The binder covers a surface on the C-terminal domain of a clostridial GreA/GreB transcription elongation factor. This surface combines an acidic strand and loop, a neighbouring patch of aromatic and aliphatic side chains, and a small loop of proline, alanine and glycine. The binder is a nanobody (VHH). All structures and binding outcomes described here come from a predictive model, and none was measured.

Target sequence: MLKDAEVINEEDVQTTEVNVGTTVRIQDLETDEEFSYKIVGTTEADPLNNKISNASPVGKALIGNKVGDEVEIEAPAGKISYKVLAIKK

Starting nanobody: QVQLVESGGGLVQAGGSLRLSCAASGFTISTYAGAWYRQAPGKEREWVAAISANGGRTRYADSVKGRFTISRDNAKNTVYLQMNSLKPEDTAVYYCNVRPPPAYDGAPSYWGQGTQVTVSA

Predicted structure:
Amino acid sequence: MLKDAEVINEEDVQTTEVNVGTTVRIQDLETDEEFSYKIVGTTEADPLNNKISNASPVGKALIGNKVGDEVEIEAPAGKISYKVLAIKK
Amino acid sequence: QVQLVESGGGLVQAGGSLRLSCAASGFTISTYAGAWYRQAPGKEREWVAAISANGGRTRYADSVKGRFTISRDNAKNTVYLQMNSLKPEDTAVYYCNVRPPPAYDGAPSYWGQGTQVTVSA
Repeated sequence: MLKDAEVINEEDVQTTEVNVGTTVRIQDLETDEEFSYKIVGTTEADPLNNKISNASPVGKALIGNKVGDEVEIEAPAGKISYKVLAIKK
Repeated sequence: QVQLVESGGGLVQAGGSLRLSCAASGFTISTYAGAWYRQAPGKEREWVAAISANGGRTRYADSVKGRFTISRDNAKNTVYLQMNSLKPEDTAVYYCNVRPPPAYDGAPSYWGQGTQVTVSA
């Protein structure tokens, strides 16, 4: 029971975080607009096909977050906030 | 040249209506989120309303909900704010803002110069 709980908890936590290779659905907290992006390496980035670099301001800020987290990003226009709605491997 | 130009402001009596326009030139706003902000004398600039790039989602500050409507016409490269049932507390300079989607987060957002709205008792 304790061993099963530990294994399940650790795997669940690791599989629920935004990382390279995951697809994340986020919500712009100002507009409620939703976006889905696959997080990829910089050479694979392709904004027209919803692939963002893990090194971009948004991509970097999303790494390590879980469903329900709010992420604030400093951009040339000011601060922008997104909420992580879903994560898919 | 890249710019946003607001228009439609003016003086109106309480209870009246105005329609603000924000026309973009030098770039296409169809992928940009739109927003209106306002700043009254002696106050910080405050958010009023926002609209998604395709126009399918809108949000409003509590102080204007039910009275103001944000909209857009991407074919005309323009964002609008219909202001109904205006109150003296709505008196402010109104600013249009557009910002790029997250995939293009290195691109700048743009602000208009502002248009004065004055609501008399």

Residues are numbered sequentially along each chain, not by an antibody scheme. Mutations are always in the binder. Each mutant is built on and compared with the reference, the best design so far, which is initially the starting nanobody.

## Mutant 1

Ala103Ser alters a CDR3 residue that rests against target Tyr37 and Pro47 and hydrogen-bonds to that tyrosine through its backbone.

The modelled interaction gets weaker, and the reference stands. Serine keeps the same contacts, but binder Tyr104 loses touch with target Pro47. The hydroxyl may pay a desolvation cost in this largely nonpolar spot without finding a new partner.

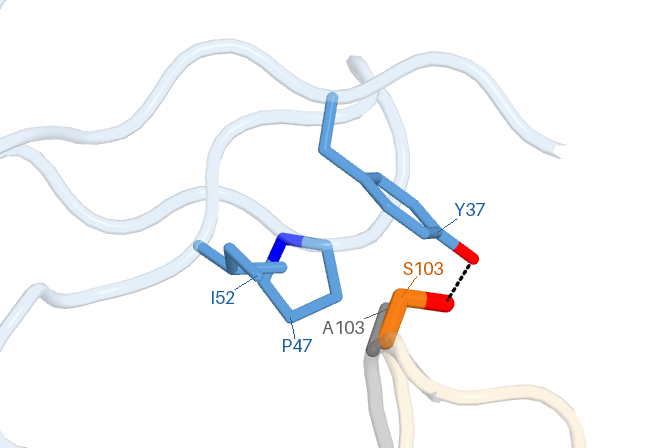
Ala103Ser beside target Tyr37, Pro47 and Ile52, with the old side chain gray, the new one orange and target residues blue. Only one of the repeated predictions is pictured each time, with dashes for its possible hydrogen bonds; the description keeps to bonds found in a majority of the models.

## Mutant 2

Ala53Pro, Arg99Ser and Asp105Glu are introduced together. In CDR2, the Ala53 backbone hydrogen-bonds to target Glu33. In CDR3, Arg99 forms salt bridges with target Asp28 and Glu30, while Asp105 contacts target Pro57 and Val58.

This mutant underperforms badly in silico and is discarded. The model cannot place it with confidence. Serine removes a charge that complements the acidic loop, and proline lacks a backbone NH, but the share of each mutation is unknown.

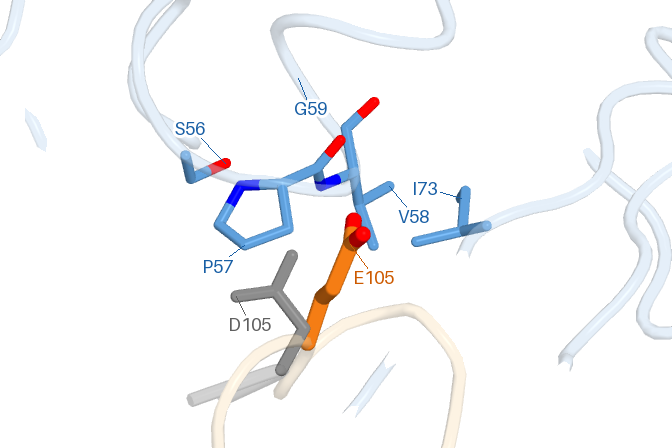
Asp105Glu, overlaid on the reference pose, near target Ser56, Pro57, Val58 and Ile73.

## Mutant 3

Ser109Ile changes a CDR3 residue whose only contact is target Ala77.

The mutation is predicted to boost binding and enters the reference. Isoleucine lies against target Ala75, Ala77, Gly78 and Ile80, and forms a main-chain hydrogen bond with target Pro76. Binder Pro100, Pro108 and Trp111 also gain contacts in this region, although Tyr104 leaves target Pro47. The branched side chain probably buries nonpolar surface and helps align the two backbones.

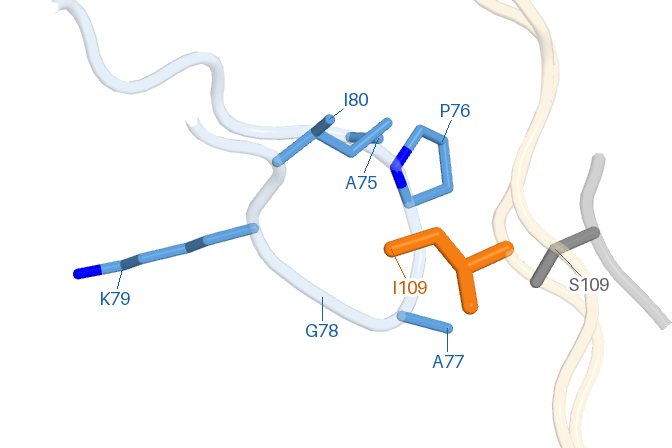
Ser109Ile alongside the target segment from Ala75 to Ile80.

## Mutant 4

This mutant combines Ala53Arg, Pro101Leu and Asp105Val. Ala53 has its backbone bond to target Glu33, Pro101 in CDR3 leans on target Phe35, and Asp105 now sits against target Ser56.

By the score it is about level with the reference, which is retained. Arg53 forms a salt bridge with target Glu33, Leu101 stays on target Phe35, and Val105 reaches target Val58 and Ile80. These pairings look reasonable, so gains and costs may be cancelling.

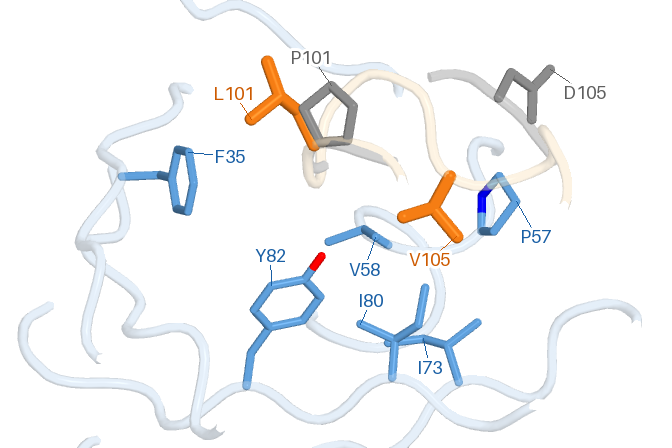
Asp105Val and Pro101Leu, with the earlier binder overlaid on the new pose, near target Phe35, Val58, Ile80 and Tyr82.

## Mutant 5

Asp105Val is now tested alone, again replacing the aspartate that touches target Ser56.

The modelled interaction gets stronger, and this becomes the reference. Valine nestles against target Val58 and Ile80; binder Tyr104 regains target Pro47, while binder Pro100 loses target Ile80. An aliphatic group probably suits this hydrophobic patch better than a carboxylate. By inference, the other two mutations in mutant 4 jointly offset this benefit.

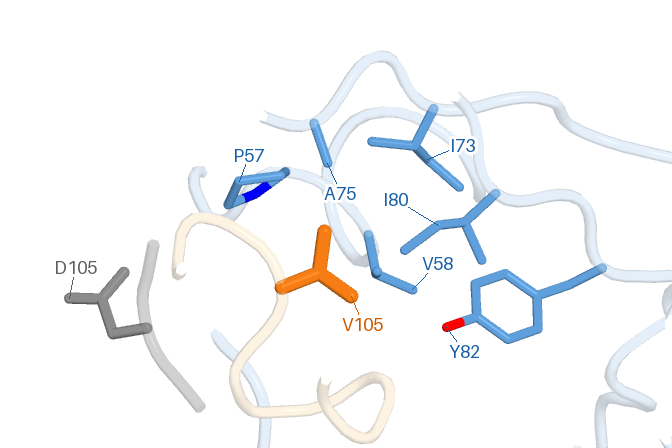
Asp105Val, with the earlier binder overlaid on the new pose, among target Val58, Ile73, Ile80 and Tyr82.

## Mutant 6

Gly106Phe adds a ring at a CDR3 position that only grazes target Pro57 and Pro76.

It is predicted to diminish binding sharply and is not kept. The phenylalanine contacts target Pro57, and binder Pro101 picks up target Phe35, so the contacts do not explain the drop. The loop may depend on a backbone conformation that favors glycine.

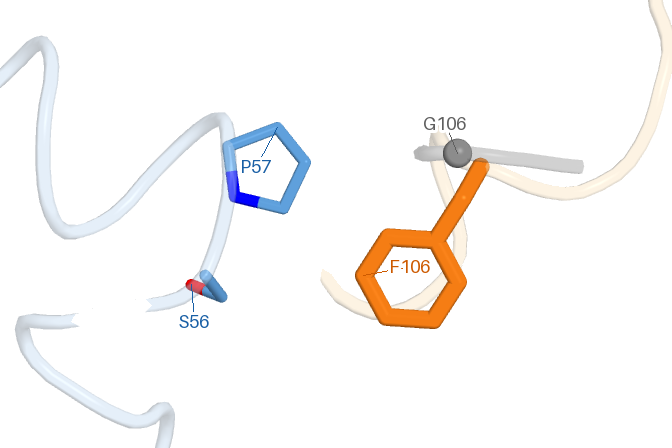
Gly106Phe next to target Ser56 and Pro57.

## Mutant 7

Ala53Arg and Arg57Ile in CDR2 accompany Pro108Gly in CDR3. In the reference, Ala53 hardly reaches target Glu33, Arg57 lies on target Asp32 and hydrogen-bonds to its backbone, and Pro108 touches target Pro76.

The combination is superior by the score, and all three mutations are carried forward. Arg53 makes a salt bridge and a backbone hydrogen bond with target Glu33 and also contacts target Phe35. Ile57 lies across target Asp32 and Glu33, while Gly108 scarcely meets the target. The positive charge may be better placed at position 53, but no mutation can be credited individually.

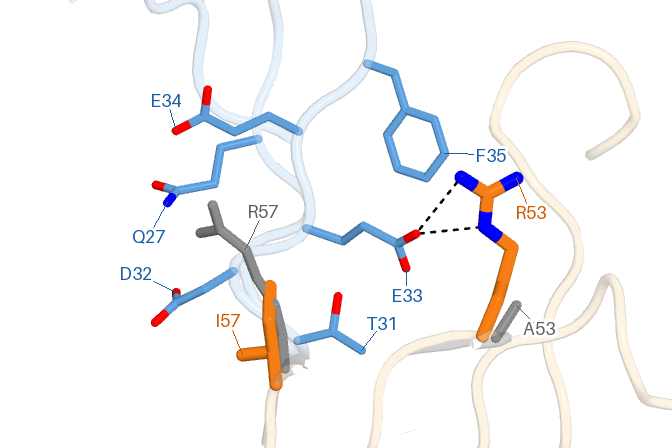
Arg57Ile and Ala53Arg facing target Asp32, Glu33, Glu34 and Phe35.

## Mutant 8

Ile109Pro replaces the residue that covers target Ala77, Gly78 and Ile80 and pairs with the backbone of target Pro76.

The mutant underperforms in silico, so isoleucine stays. Proline touches target Ala75, Ala77 and Ile80, but the main-chain hydrogen bond disappears. Its lack of an amide hydrogen is the likely cause.

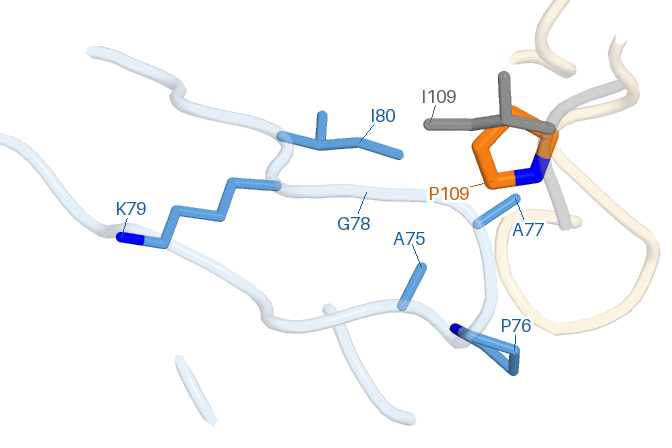
Ile109Pro against target Ala75, Pro76, Ala77 and Ile80.

## Mutant 9

Arg53Asn, Pro102Phe and Tyr104Gly are made together. Arg53 pairs with target Glu33, and Tyr104 rests on target Pro47. Pro102, in CDR3, sits in a pocket formed by target Ile26, Phe35, Tyr37, Val58 and Tyr82.

The result is far inferior by the score and is dropped. No reliable binding geometry emerges. Phenylalanine may be too large for the pocket, though the simultaneous removal of a charge and an aromatic contact could also be responsible.

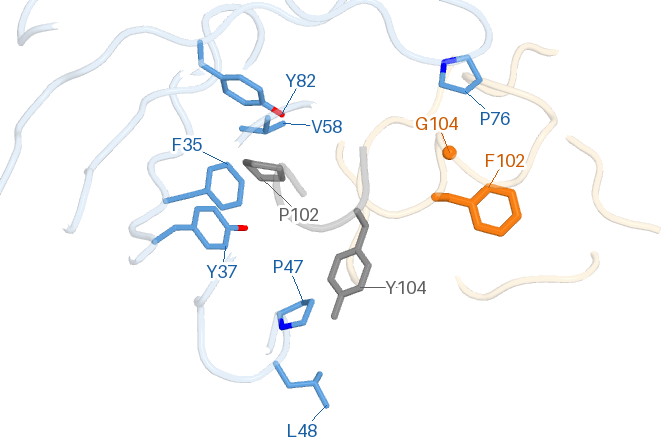
Pro102Phe and Tyr104Gly, overlaid on the reference pose, near target Phe35, Tyr37, Pro47 and Tyr82.

## Mutant 10

Ser52Thr, Pro101Ile and Ala107Val each introduce a branched side chain. Ser52 in CDR2 touches target Glu33, Pro101 contacts target Phe35, and Ala107 in CDR3 brushes target Pro76.

Predicted binding is essentially unchanged, and the reference remains. Each new residue keeps its predecessor's partner. Binder Val105 gains target Tyr82, while binder Arg53 loses its backbone bond and close packing. The substitutions appear tolerated as a set, perhaps through compensation.

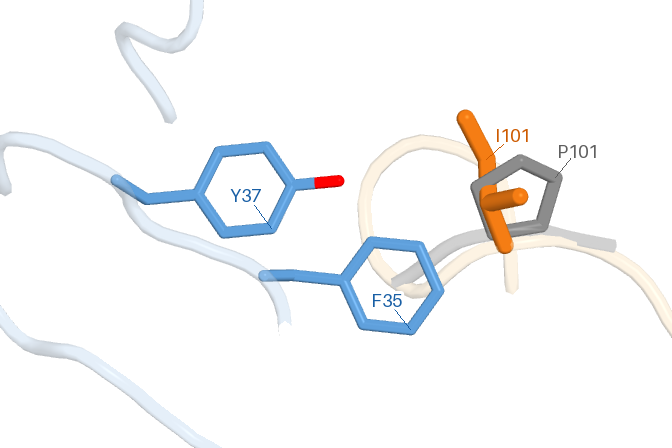
Pro101Ile beside target Phe35 and Tyr37.

## Mutant 11

Ile57Val removes one methylene from the side chain lying across target Asp32 and Glu33.

The modelled interaction gets much weaker, and the mutation is set aside. Valine only skims target Thr31 and Asp32. Binder Ala50 loses target Thr31, binder Arg59 no longer packs against target Asp32, and binder Trp111 replaces Ile109 against target Ala77. Both isoleucine and the earlier arginine reach Asp32, suggesting that side-chain length here helps seat CDR2.

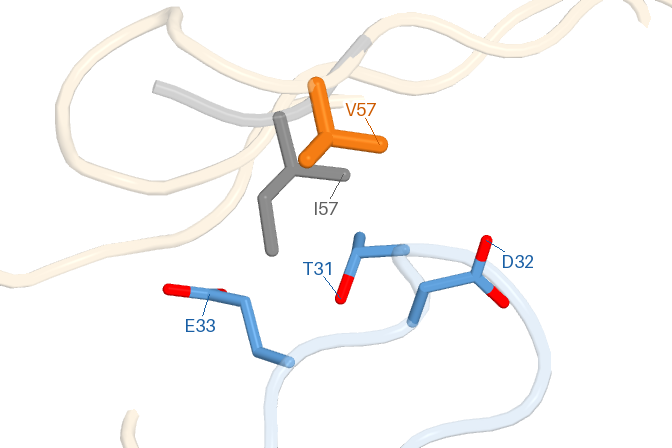
Ile57Val opposite target Thr31, Asp32 and Glu33.

## Mutant 12

Tyr104Phe deletes the hydroxyl from the ring that rests on target Pro47.

The mutant performs about equally in silico, and tyrosine is retained. Phenylalanine keeps the Pro47 contact and adds target Leu48. The hydroxyl therefore appears dispensable.

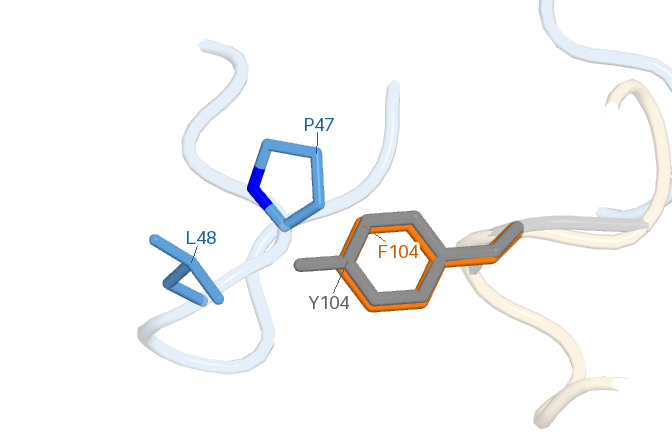
Tyr104Phe near target Pro47 and Leu48.

## Mutant 13

Ser52Leu enlarges the small CDR2 residue next to target Glu33.

A large loss of binding is predicted, so serine stays. Leucine contacts target Thr31 and Glu33, and binder Pro100 regains target Ile80, but binder Tyr37, Trp47 and Ala50 all lose their contacts with target Glu30. Since threonine was tolerated in mutant 10, the bulkier leucine probably wedges the acidic loop away from the framework.

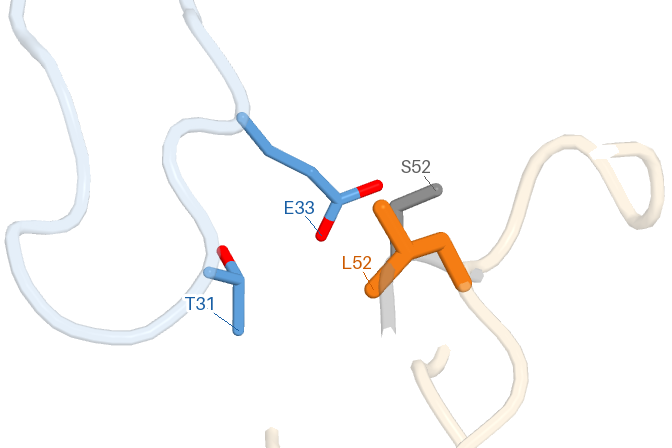
Ser52Leu beside target Thr31 and Glu33.

## Mutant 14

Ala35Gly, Arg59Tyr and Arg99Pro all lie around target Glu30, which Ala35 in CDR1 only just reaches. Arg59 in CDR2 hydrogen-bonds to the backbone of target Leu29 and Glu30 and forms a salt bridge with target Asp32. Arg99 bridges target Asp28 and Glu30.

This mutant falls far below the reference by the score and is abandoned. Its position on the target is uncertain. Removing two positive charges from the acidic loop is a plausible cause, although glycine and proline could also disturb the binder's backbone.

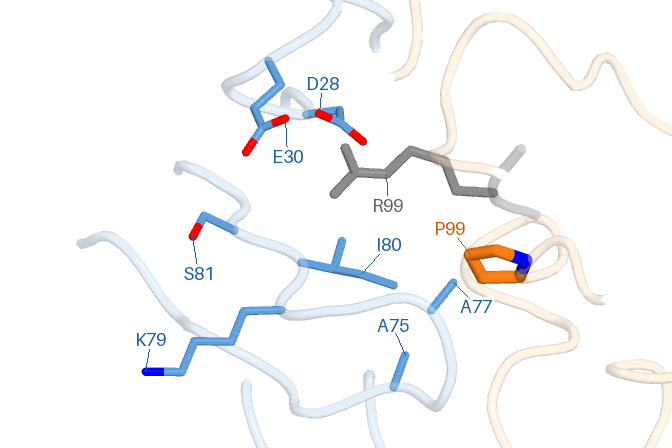
Arg99Pro near target Asp28, Glu30 and Ile80.

## Mutant 15

Ile57Arg and Val105Asp restore two starting residues, and Tyr104Leu is added. Ile57 touches target Asp32 and Glu33, Tyr104 touches target Pro47, and Val105 touches target Val58 and Ile80.

Together they are predicted to diminish binding greatly, and none is adopted. Arg57 recovers its bond to the target Asp32 backbone, but Leu104 finds no stable partner and Asp105 contacts only target Pro57. Binder Ile109 also loses its main-chain bond. Mutant 5 suggests that the aspartate accounts for part of the decline.

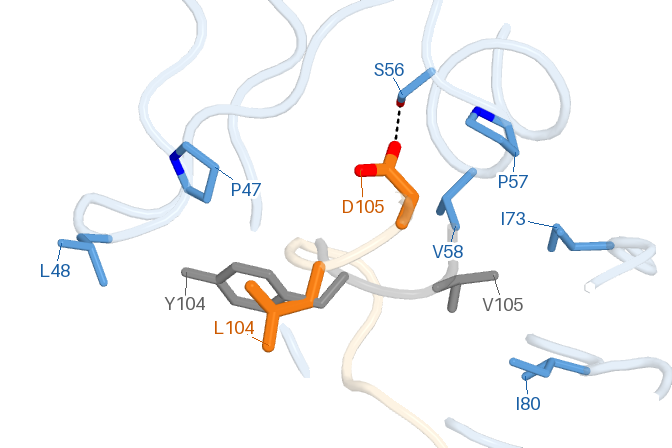
Val105Asp and Tyr104Leu near target Pro47, Pro57, Val58 and Ile80.

## Mutant 16

Arg99Lys exchanges the basic residue that pairs with target Asp28 and Glu30 and touches target Ile80.

The modelled interaction holds steady, and arginine is kept. Lysine reproduces both salt bridges and the packing, suggesting that positive charge on a long side chain matters more than the guanidinium group itself.

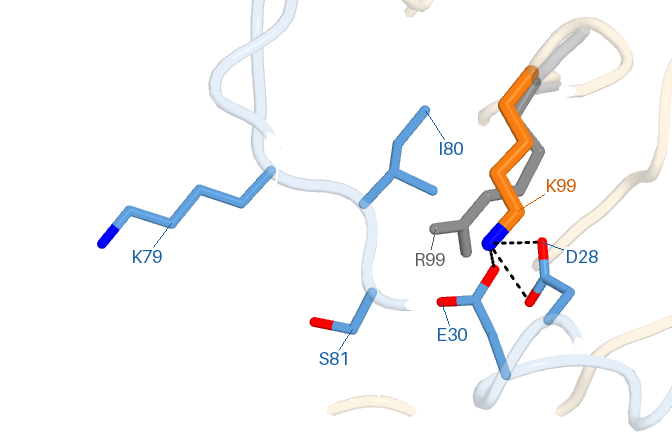
Arg99Lys among target Asp28, Glu30 and Ile80.

## The final design and the target's preferences

The best design overall is mutant 7, which carries Ala53Arg, Arg57Ile, Asp105Val, Pro108Gly and Ser109Ile. It is far superior to the starting nanobody by the score, and its interface is predicted with confidence.

Final sequence: QVQLVESGGGLVQAGGSLRLSCAASGFTISTYAGAWYRQAPGKEREWVAAISRNGGITRYADSVKGRFTISRDNAKNTVYLQMNSLKPEDTAVYYCNVRPPPAYVGAGIYWGQGTQVTVSA

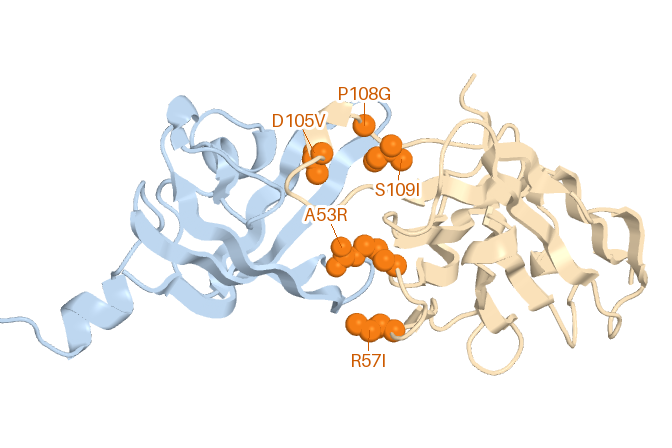
The final complex, with the target pale blue, the binder pale orange and side chains that differ from the start as orange spheres.

Along the target's acidic stretch from Asp28 to Glu33, the predictions favor arginine or lysine at binder position 99 and arginines at 53 and 59, although the latter two were changed only in combinations. Binder Tyr37, Trp47 and Ala50 should stay against target Glu30, which appears to require a small residue at 52. At 57, isoleucine is strongly preferred to valine.

On the hydrophobic patch, the favored arrangement keeps binder Pro102 in the aromatic pocket, alanine at 103, tyrosine or phenylalanine at 104 and valine at 105. Isoleucine at 109 offers both nonpolar packing and a backbone free to bond with target Pro76.

The predictions argue against bulk at binder positions 52 and 106, serine at 103, aspartate at 105 and proline at 109. Every combination that removes the positive charge at 99 also fares very poorly in silico.